Biochemist: The target is a bacterial thioesterase domain-containing protein: MNQQTDRREEILNATRTRTFTWEDPHKLFGIARTMSGLELMRKMMGGEIRLPPIMELVDFRLRRVDPGEVDFVFMPQEFHFSPIGTVHGGIACTLLDSAMSCGVYAAIPAGAAFTTLQLNVNLIRPITLESGELRCEGKVAHLGARTATAEARLVDSGGRLYAHSSTTCMIFPATSK

The starting minibinder is: GAQMDRELEEVYEEYLEKEKKIAQRMEEAIESGEFDAKSLAEFKQQLNEAAQELRAAIQEVKRRH

Predicted structure:
């Protein structure tokens, strides 16, 4: 075999390693109780507070945090792949659900909570390494005292749509009536 | 392409409006004290039916492209 073929076989046979670290999640839970979701996530985006472990595990980052609107950036990597050679649908679901949930969290006052009643995800195009950097854009569509709906989109730099999602949530106000 | 994405956007907008109206009716039931496990199940069923319509509409757009 020539040297070029030998190097290709070495690359194909090599194992890959990725390392990430996280702090005790209860540290973040404690900090989160002291401020609104909007404040918390803006501090995360600015580097003052460490991202939750799920964002480090999946490797996505905050790009924008406004009331009711949260965007992430995500770069497809080999460790995101399903057995069919595209990014696992569950990774897309995690991005979309996070963007919608964080959008709602950025819109409700400190101490309020919410829970998901329904999550709909529609995968439109396969995500590959050639997709490049994707943006997951979350936006609240309806916000009431006790319910919310939100949507999210996963798009590339050219605006091509990879997935869409929506959610319906119940809101639990911080104080009883 | 871009045409399919535009058609999907119209489908999503229609669905999101239905989802919003269901959520608003649920909020009214909670505020009026008419919200219980039976009514929650009924609202969830309405959401599921709207989602089924959305899935059918998405499949039809994809079939055309």
């Amino acid at each position: 075999m020539n040297q070029q073929t030998d190097r290709r076989e070495e690359i194909l046979n090599a194992t890959r390693t990725r390392t990430f670290t996280w702090e005790d999640p209860h540290k973040l839970f404690g900090i989160a109780r002291t401020m609104s979701g909007l404040e918390l996530m803006r501090k995360m985006m600015g580097g003052e507070i460490r991202l939750p472990p799920i964002m480090e595990l999946v490797d996505f980052r905050l790009r924008r945090v406004d009331p009711g609107e949260v965007d992430f950036v995500f770069m497809p990597q080999e460790f995101h792949f399903s057995p069919i050679g595209t990014v696992h649908g569950g990774i897309a679901c995690t991005l979309l659900d996070s963007a919608m949930s964080c959008g709602v969290y950025a819109a409700i006052p400190a101490g309020a909570a919410f829970t998901t009643l329904q999550l709909n995800v529609n995968l439109i195009r396969p995500i590959t390494l050639e997709s490049g950097e994707l943006r997951c854009e979350g936006k609240v569509a309806h916000l009431g005292a006790r319910t919310a709906t939100a949507e999210a989109r996963l798009v590339d730099s050219g605006g091509r749509l990879y997935a869409h999602s929506s959610t319906t949530c119940m809101i639990f106000p911080a104080t009883s009536k | 392409g871009a045409q399919m994405d535009r058609e999907l956007e119209e489908v999503y907008e229609e669905y999101l409006e239905k989802e919003k109206k269901i959520a608003q009716r649920m909020e009214e039931a909670i505020e009026s004290g008419e919200f219980d496990a039976k009514s929650l199940a009924e609202f969830k069923q309405q959401l599921n039916e709207a989602a089924q319509e959305l899935r059918a509409a998405i499949q039809e757009v994809k079939r055309r492209h």

How does it sit?

Structural biologist: Two helices lie across the target's strands and neighbouring loops. Helix 1 runs from binder Asp5, paired with target Arg125, to binder Glu27 at the target's 144–146 loop. Helix 2 rests against target Leu117, Gln118 and Asn122. Every residue we discuss above 100 belongs to the target, the rest to the binder. All structures and binding changes here are computed, not measured.

Biochemist: Is binding predicted to survive E9W+Y15N+A23H+N48E intact?

Structural biologist: No, it weakens sharply. The edits remove Glu9's salt bridge partner role with Arg153, shorten the side chain that hydrogen-bonds to Gln118 and Asn120, and may crowd Thr147. No reliable pose emerges, so the cause stays open.

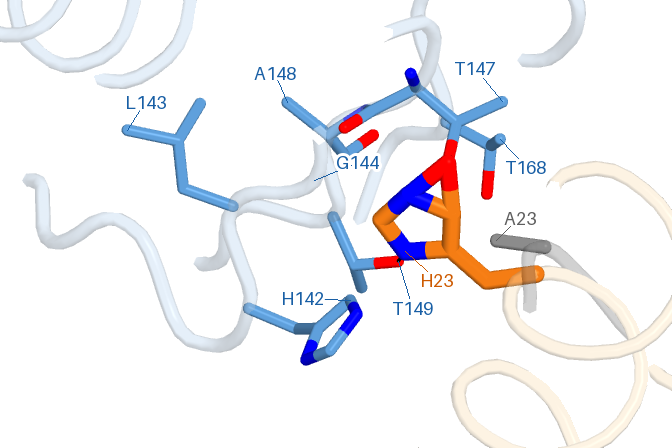
A23H near target Thr147 and Thr149, with the old side chain gray, the new one orange and target residues blue. Here and below, any dashes link polar atoms that lie close in one sampled model; the text counts only contacts that most of the models share.

Biochemist: Does Y12Q+E19Q weaken or strengthen predicted binding?

Structural biologist: It strengthens it, and this mutant becomes the running best. Tyr12 only leaned on His164; Gln12 also hydrogen-bonds to it and to Ser165's backbone. Gln19 keeps Glu19's contacts with Thr149 and Thr168, trading Ser166 for Thr167's backbone. Amides both donate and accept hydrogen bonds, which may suit these polar strands, though the credit is shared.

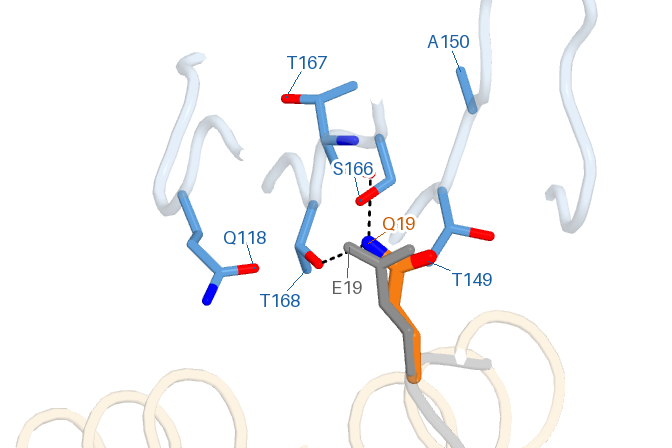
E19Q beside target Thr149, Ser166, Thr167 and Thr168.

Biochemist: Is E27D+Q59A a predicted improvement on the running best?

Structural biologist: No, a step backward. The shorter Asp27 still binds the loop's backbone but loses Glu27's hydrogen bond to Thr147's side chain. Position 59 stays off the target, so reach at 27 is the likelier explanation.

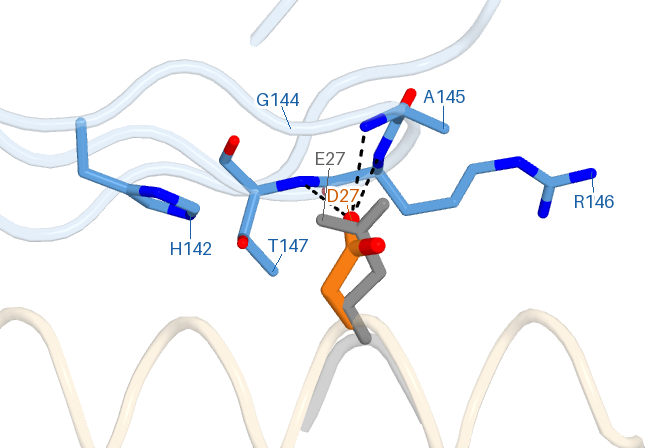
E27D beside target residues Gly144 to Thr147.

Biochemist: Does modelled binding hold up under Q12D+Q24H?

Structural biologist: No, it falls steeply. Asp12 keeps His164 but loses Ser165's backbone and puts a negative charge near Glu151, probably causing repulsion. His24 gives up Gln24's contact with His142, and Asp5 and Leu8 let go of Leu161.

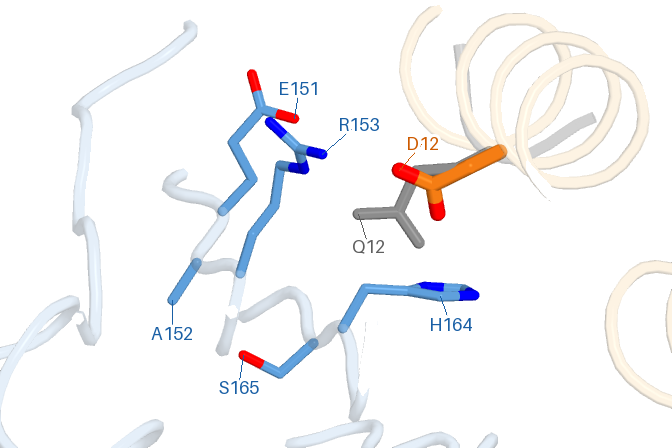
Q12D near target Glu151, His164 and Ser165.

Biochemist: Which way does L16I+A23S+E31Q+L47V move the prediction?

Structural biologist: Toward weaker binding. Ser23 hydrogen-bonds to Thr149 and Thr168 but loses Ala23's backbone bond to Thr147. The smaller Val47 no longer reaches Thr168, perhaps loosening the packing. Ile16 still meets Glu151, and position 31 stays peripheral.

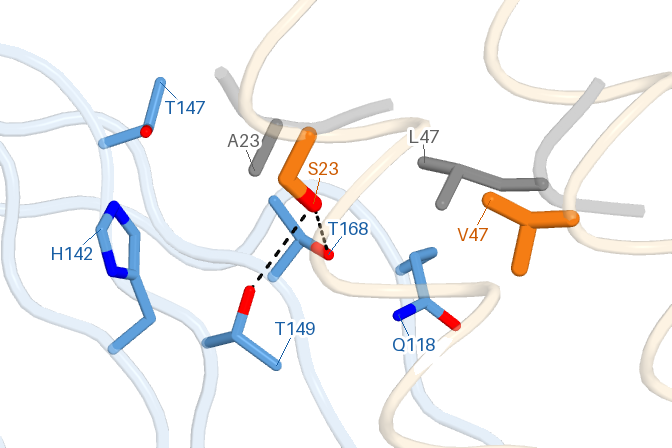
A23S and L47V with target Gln118, Thr147, Thr149 and Thr168.

Biochemist: Is G1M+I30Y+L47Y+A51Q expected to beat the running best?

Structural biologist: No, it does worse. Tyr30 and Tyr47 add hydrogen bonds to Arg146 and Thr168, Gln51 settles against Asn120, and Met1 only grazes the target. However, Ala23 loses Thr147 and Gln24 loses His142, so the added bulk may shift helix 1.

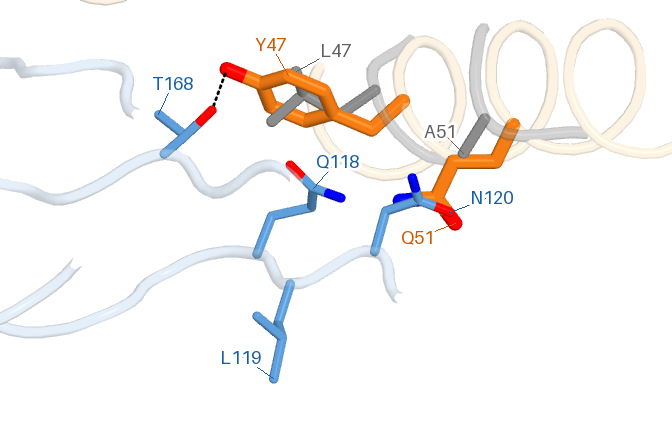
L47Y and A51Q near target Gln118, Asn120 and Thr168.

Biochemist: Does predicted binding come through D5A+Y15Q intact?

Structural biologist: No, it is much weaker. Alanine cannot keep Asp5's salt bridge to Arg125 or its hydrogen bond to Leu161's backbone. Gln15 also drops Tyr15's bond to Gln118, so either loss could contribute.

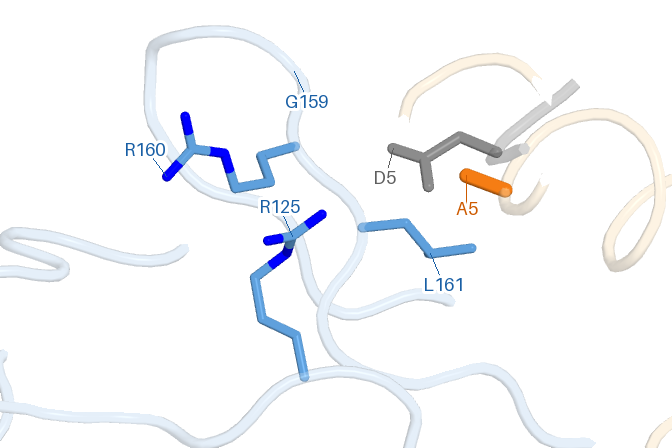
D5A near target Arg125 and Leu161.

Biochemist: Does D5N+E31S loosen or tighten modelled binding?

Structural biologist: It loosens it greatly. Asn5 hydrogen-bonds to Arg125, but the salt bridge and Leu161 contacts are gone. Ser31 gives up only a glancing touch on Arg146. Since asparagine is about aspartate's size, I infer that the charge at 5 matters.

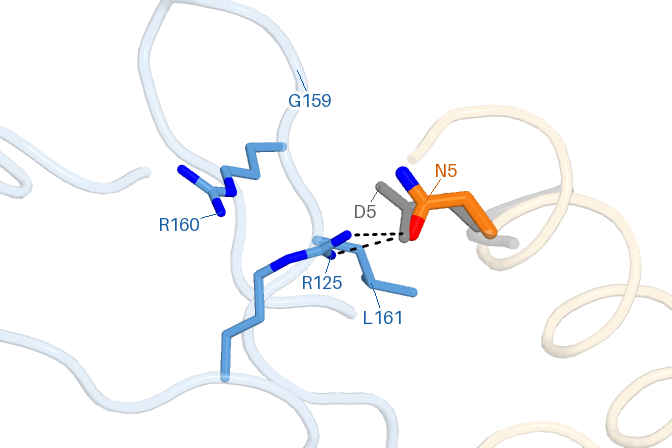
D5N near target Arg125 and Leu161.

Biochemist: Is L16Y+E31L a predicted advance?

Structural biologist: No, a setback. Tyr16 keeps Leu16's contact with Glu151 and reaches Ser166 and Ser165's backbone, while Leu31 lies against Arg146. Gln12 loses its own bond to Ser165, so the tyrosine may simply displace an existing partner.

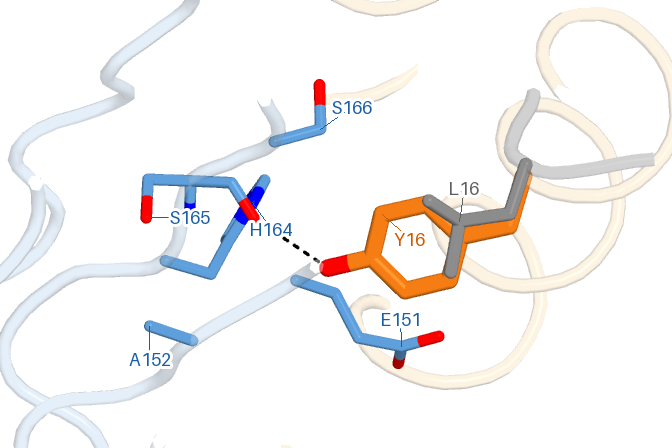
L16Y beside target Glu151, Ser165 and Ser166.

Biochemist: Does binding withstand A23V+Q24N+K44Q+R55H in the prediction?

Structural biologist: No, it weakens. Val23 presses on Thr149 and loses the backbone bond to Thr147, as serine did, suggesting little room there. Asn24 hydrogen-bonds to His142, Gln44 mostly loses Lys44's contact with Leu117, and position 55 stays marginal.

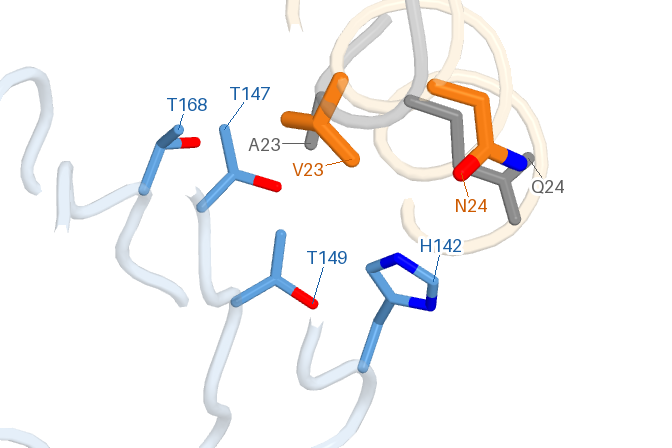
A23V and Q24N near target His142, Thr147 and Thr149.

Biochemist: Is predicted binding weaker or stronger with E9Q+L16F+E27L+K62R?

Structural biologist: Far weaker, with no trustworthy placement to inspect. Leucine's side chain cannot make Glu27's hydrogen bonds to the loop, which makes it a suspect. Yet the lost charge near Arg153, the ring beside Glu151 and Arg62 are not separately tested.

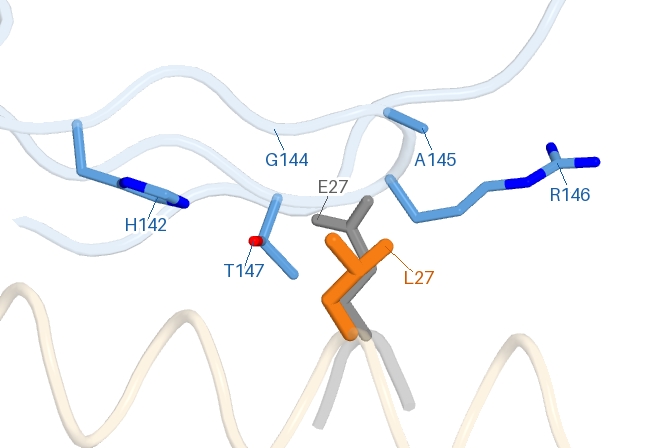
E27L beside target residues Gly144 to Thr147.

Biochemist: Does Q12E+Y15W+L16E+K44E improve on the running best computationally?

Structural biologist: No, it is far worse, and its pose is uncertain. Both Glu12 and Glu16 would put acids near Glu151, plausibly repeating Asp12's problem. Trp15 and Glu44 also alter side chains that met Gln118 and Leu117.

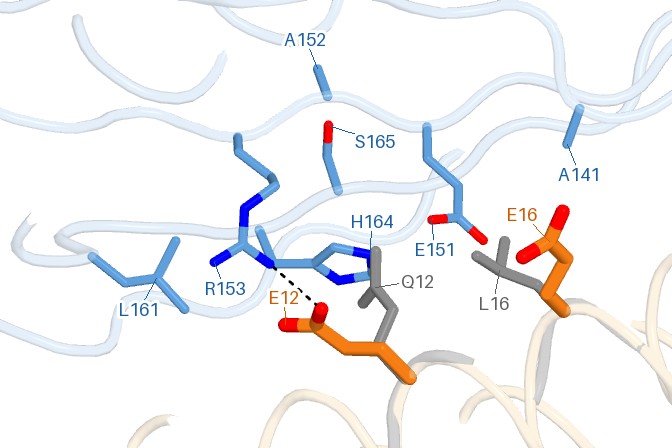
Q12E and L16E near target Glu151 and His164.

Biochemist: Is binding expected to survive A51V+L54W?

Structural biologist: Yes, about unchanged, so the running best stays. Both positions only skimmed the target before. Val51 now meets Asn120, and Trp54 spreads over Asn122 and His164 to Ser166. Leu40 and Lys44 lose Leu117, which may cancel the gain.

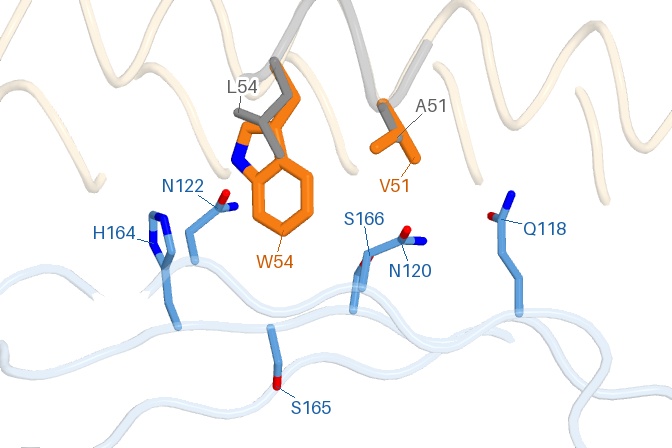
L54W and A51V near target Asn120, Asn122 and His164 to Ser166.

Biochemist: Does L16Q+A23Q+E27L+I30Y lower or raise predicted affinity?

Structural biologist: It lowers it drastically, and no dependable pose forms. Leu27 again removes the loop-binding carboxylate, and Gln23 may not fit where alanine nestles by Thr147. The edits facing Glu151 and Arg146 could also contribute.

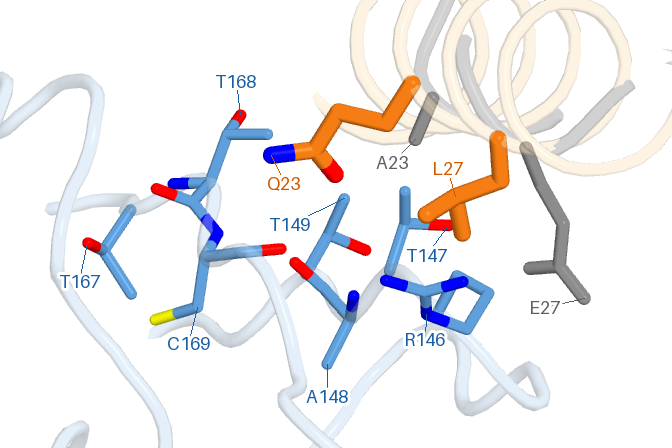
E27L and A23Q, overlaid on the earlier design's pose, near target Arg146, Thr147 and Thr149.

Biochemist: Is G1S+Y15H+E31D+K62Q predicted to outdo the running best?

Structural biologist: Yes, an improvement, and all four edits carry forward. His15 hydrogen-bonds to Ser166, where Tyr15 bonded to Gln118. Gln12 gains a bond to Glu151, and Glu27 one to Arg146's backbone. Positions 1, 31 and 62 remain at the fringe, so the smaller ring at 15 is a plausible cause, though it isn't isolated.

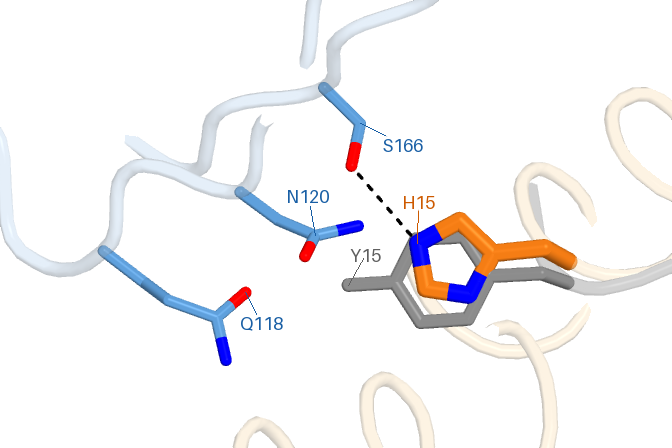
Y15H near target Gln118, Asn120 and Ser166.

Biochemist: Does Q19E+E27D+I30F+D31E leave modelled binding intact?

Structural biologist: No, it weakens. Glu19 trades Thr167's backbone for Ser166, Asp27 gains His142 but loses Ala145, and Gln12 loses Glu151. Phe30 adds Met170, while Glu31 stays peripheral. With so much exchanged, the contacts offer no clear explanation.

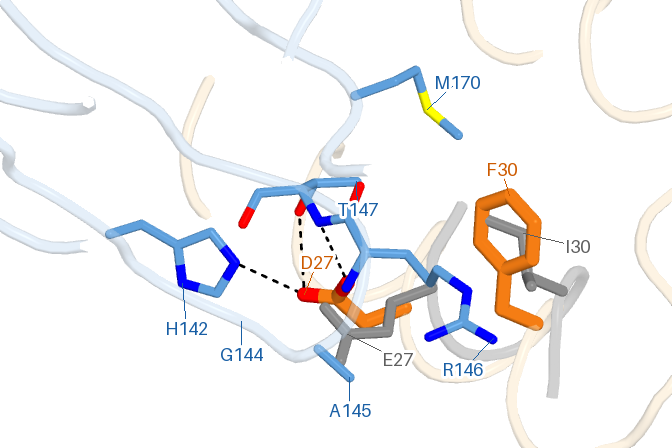
E27D and I30F near target His142, Arg146, Thr147 and Met170.

Biochemist: Does Q19N+D31E weaken or strengthen predicted binding?

Structural biologist: Neither; it's about steady, and the edits aren't kept. The shorter Asn19 only brushes the strands, and Glu31 stays at the edge. Gln19's hydrogen bonds to Thr167 and Thr168 therefore seem dispensable here.

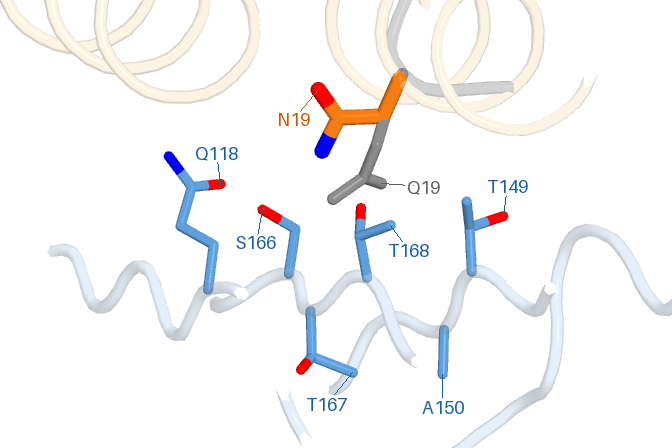
Q19N near target Thr149, Thr167 and Thr168.

Biochemist: Which design is best overall?

Structural biologist: The one carrying G1S+Y12Q+Y15H+E19Q+E31D+K62Q, predicted to bind far better than the start, with a confidently modelled interface: SAQMDRELEEVQEEHLEKQKKIAQRMEEAIDSGEFDAKSLAEFKQQLNEAAQELRAAIQEVQRRH

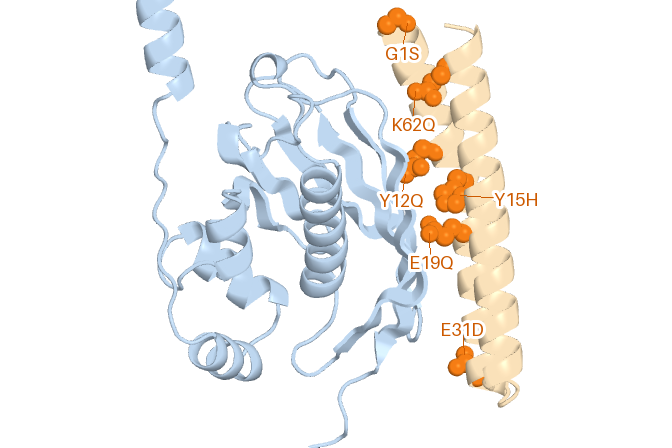
The final complex, with the target pale blue, the binder pale orange and side chains that differ from the start as orange spheres.

Biochemist: What does this target want from a binder?

Structural biologist: The predictions favor an acid at each end of helix 1's contact stripe: Asp5 for Arg125 and Leu161's backbone, and the longer Glu27 for the 144–146 loop and Thr147. Between them, they favor neutral hydrogen-bonding side chains: Gln12 by Glu151 and His164, His15 by Ser166, and an amide at 19. Small Ala23 suits the spot by Thr147, while Leu16 and helix 2's Leu47 supply moderate-sized packing.

They disfavor acids near Glu151, losing the charge at 5, shortening or neutralising 27, and enlarging 23, although all of this is inferred from combined edits. Extra aromatic bulk brings no predicted gain, often adding contacts while costing others.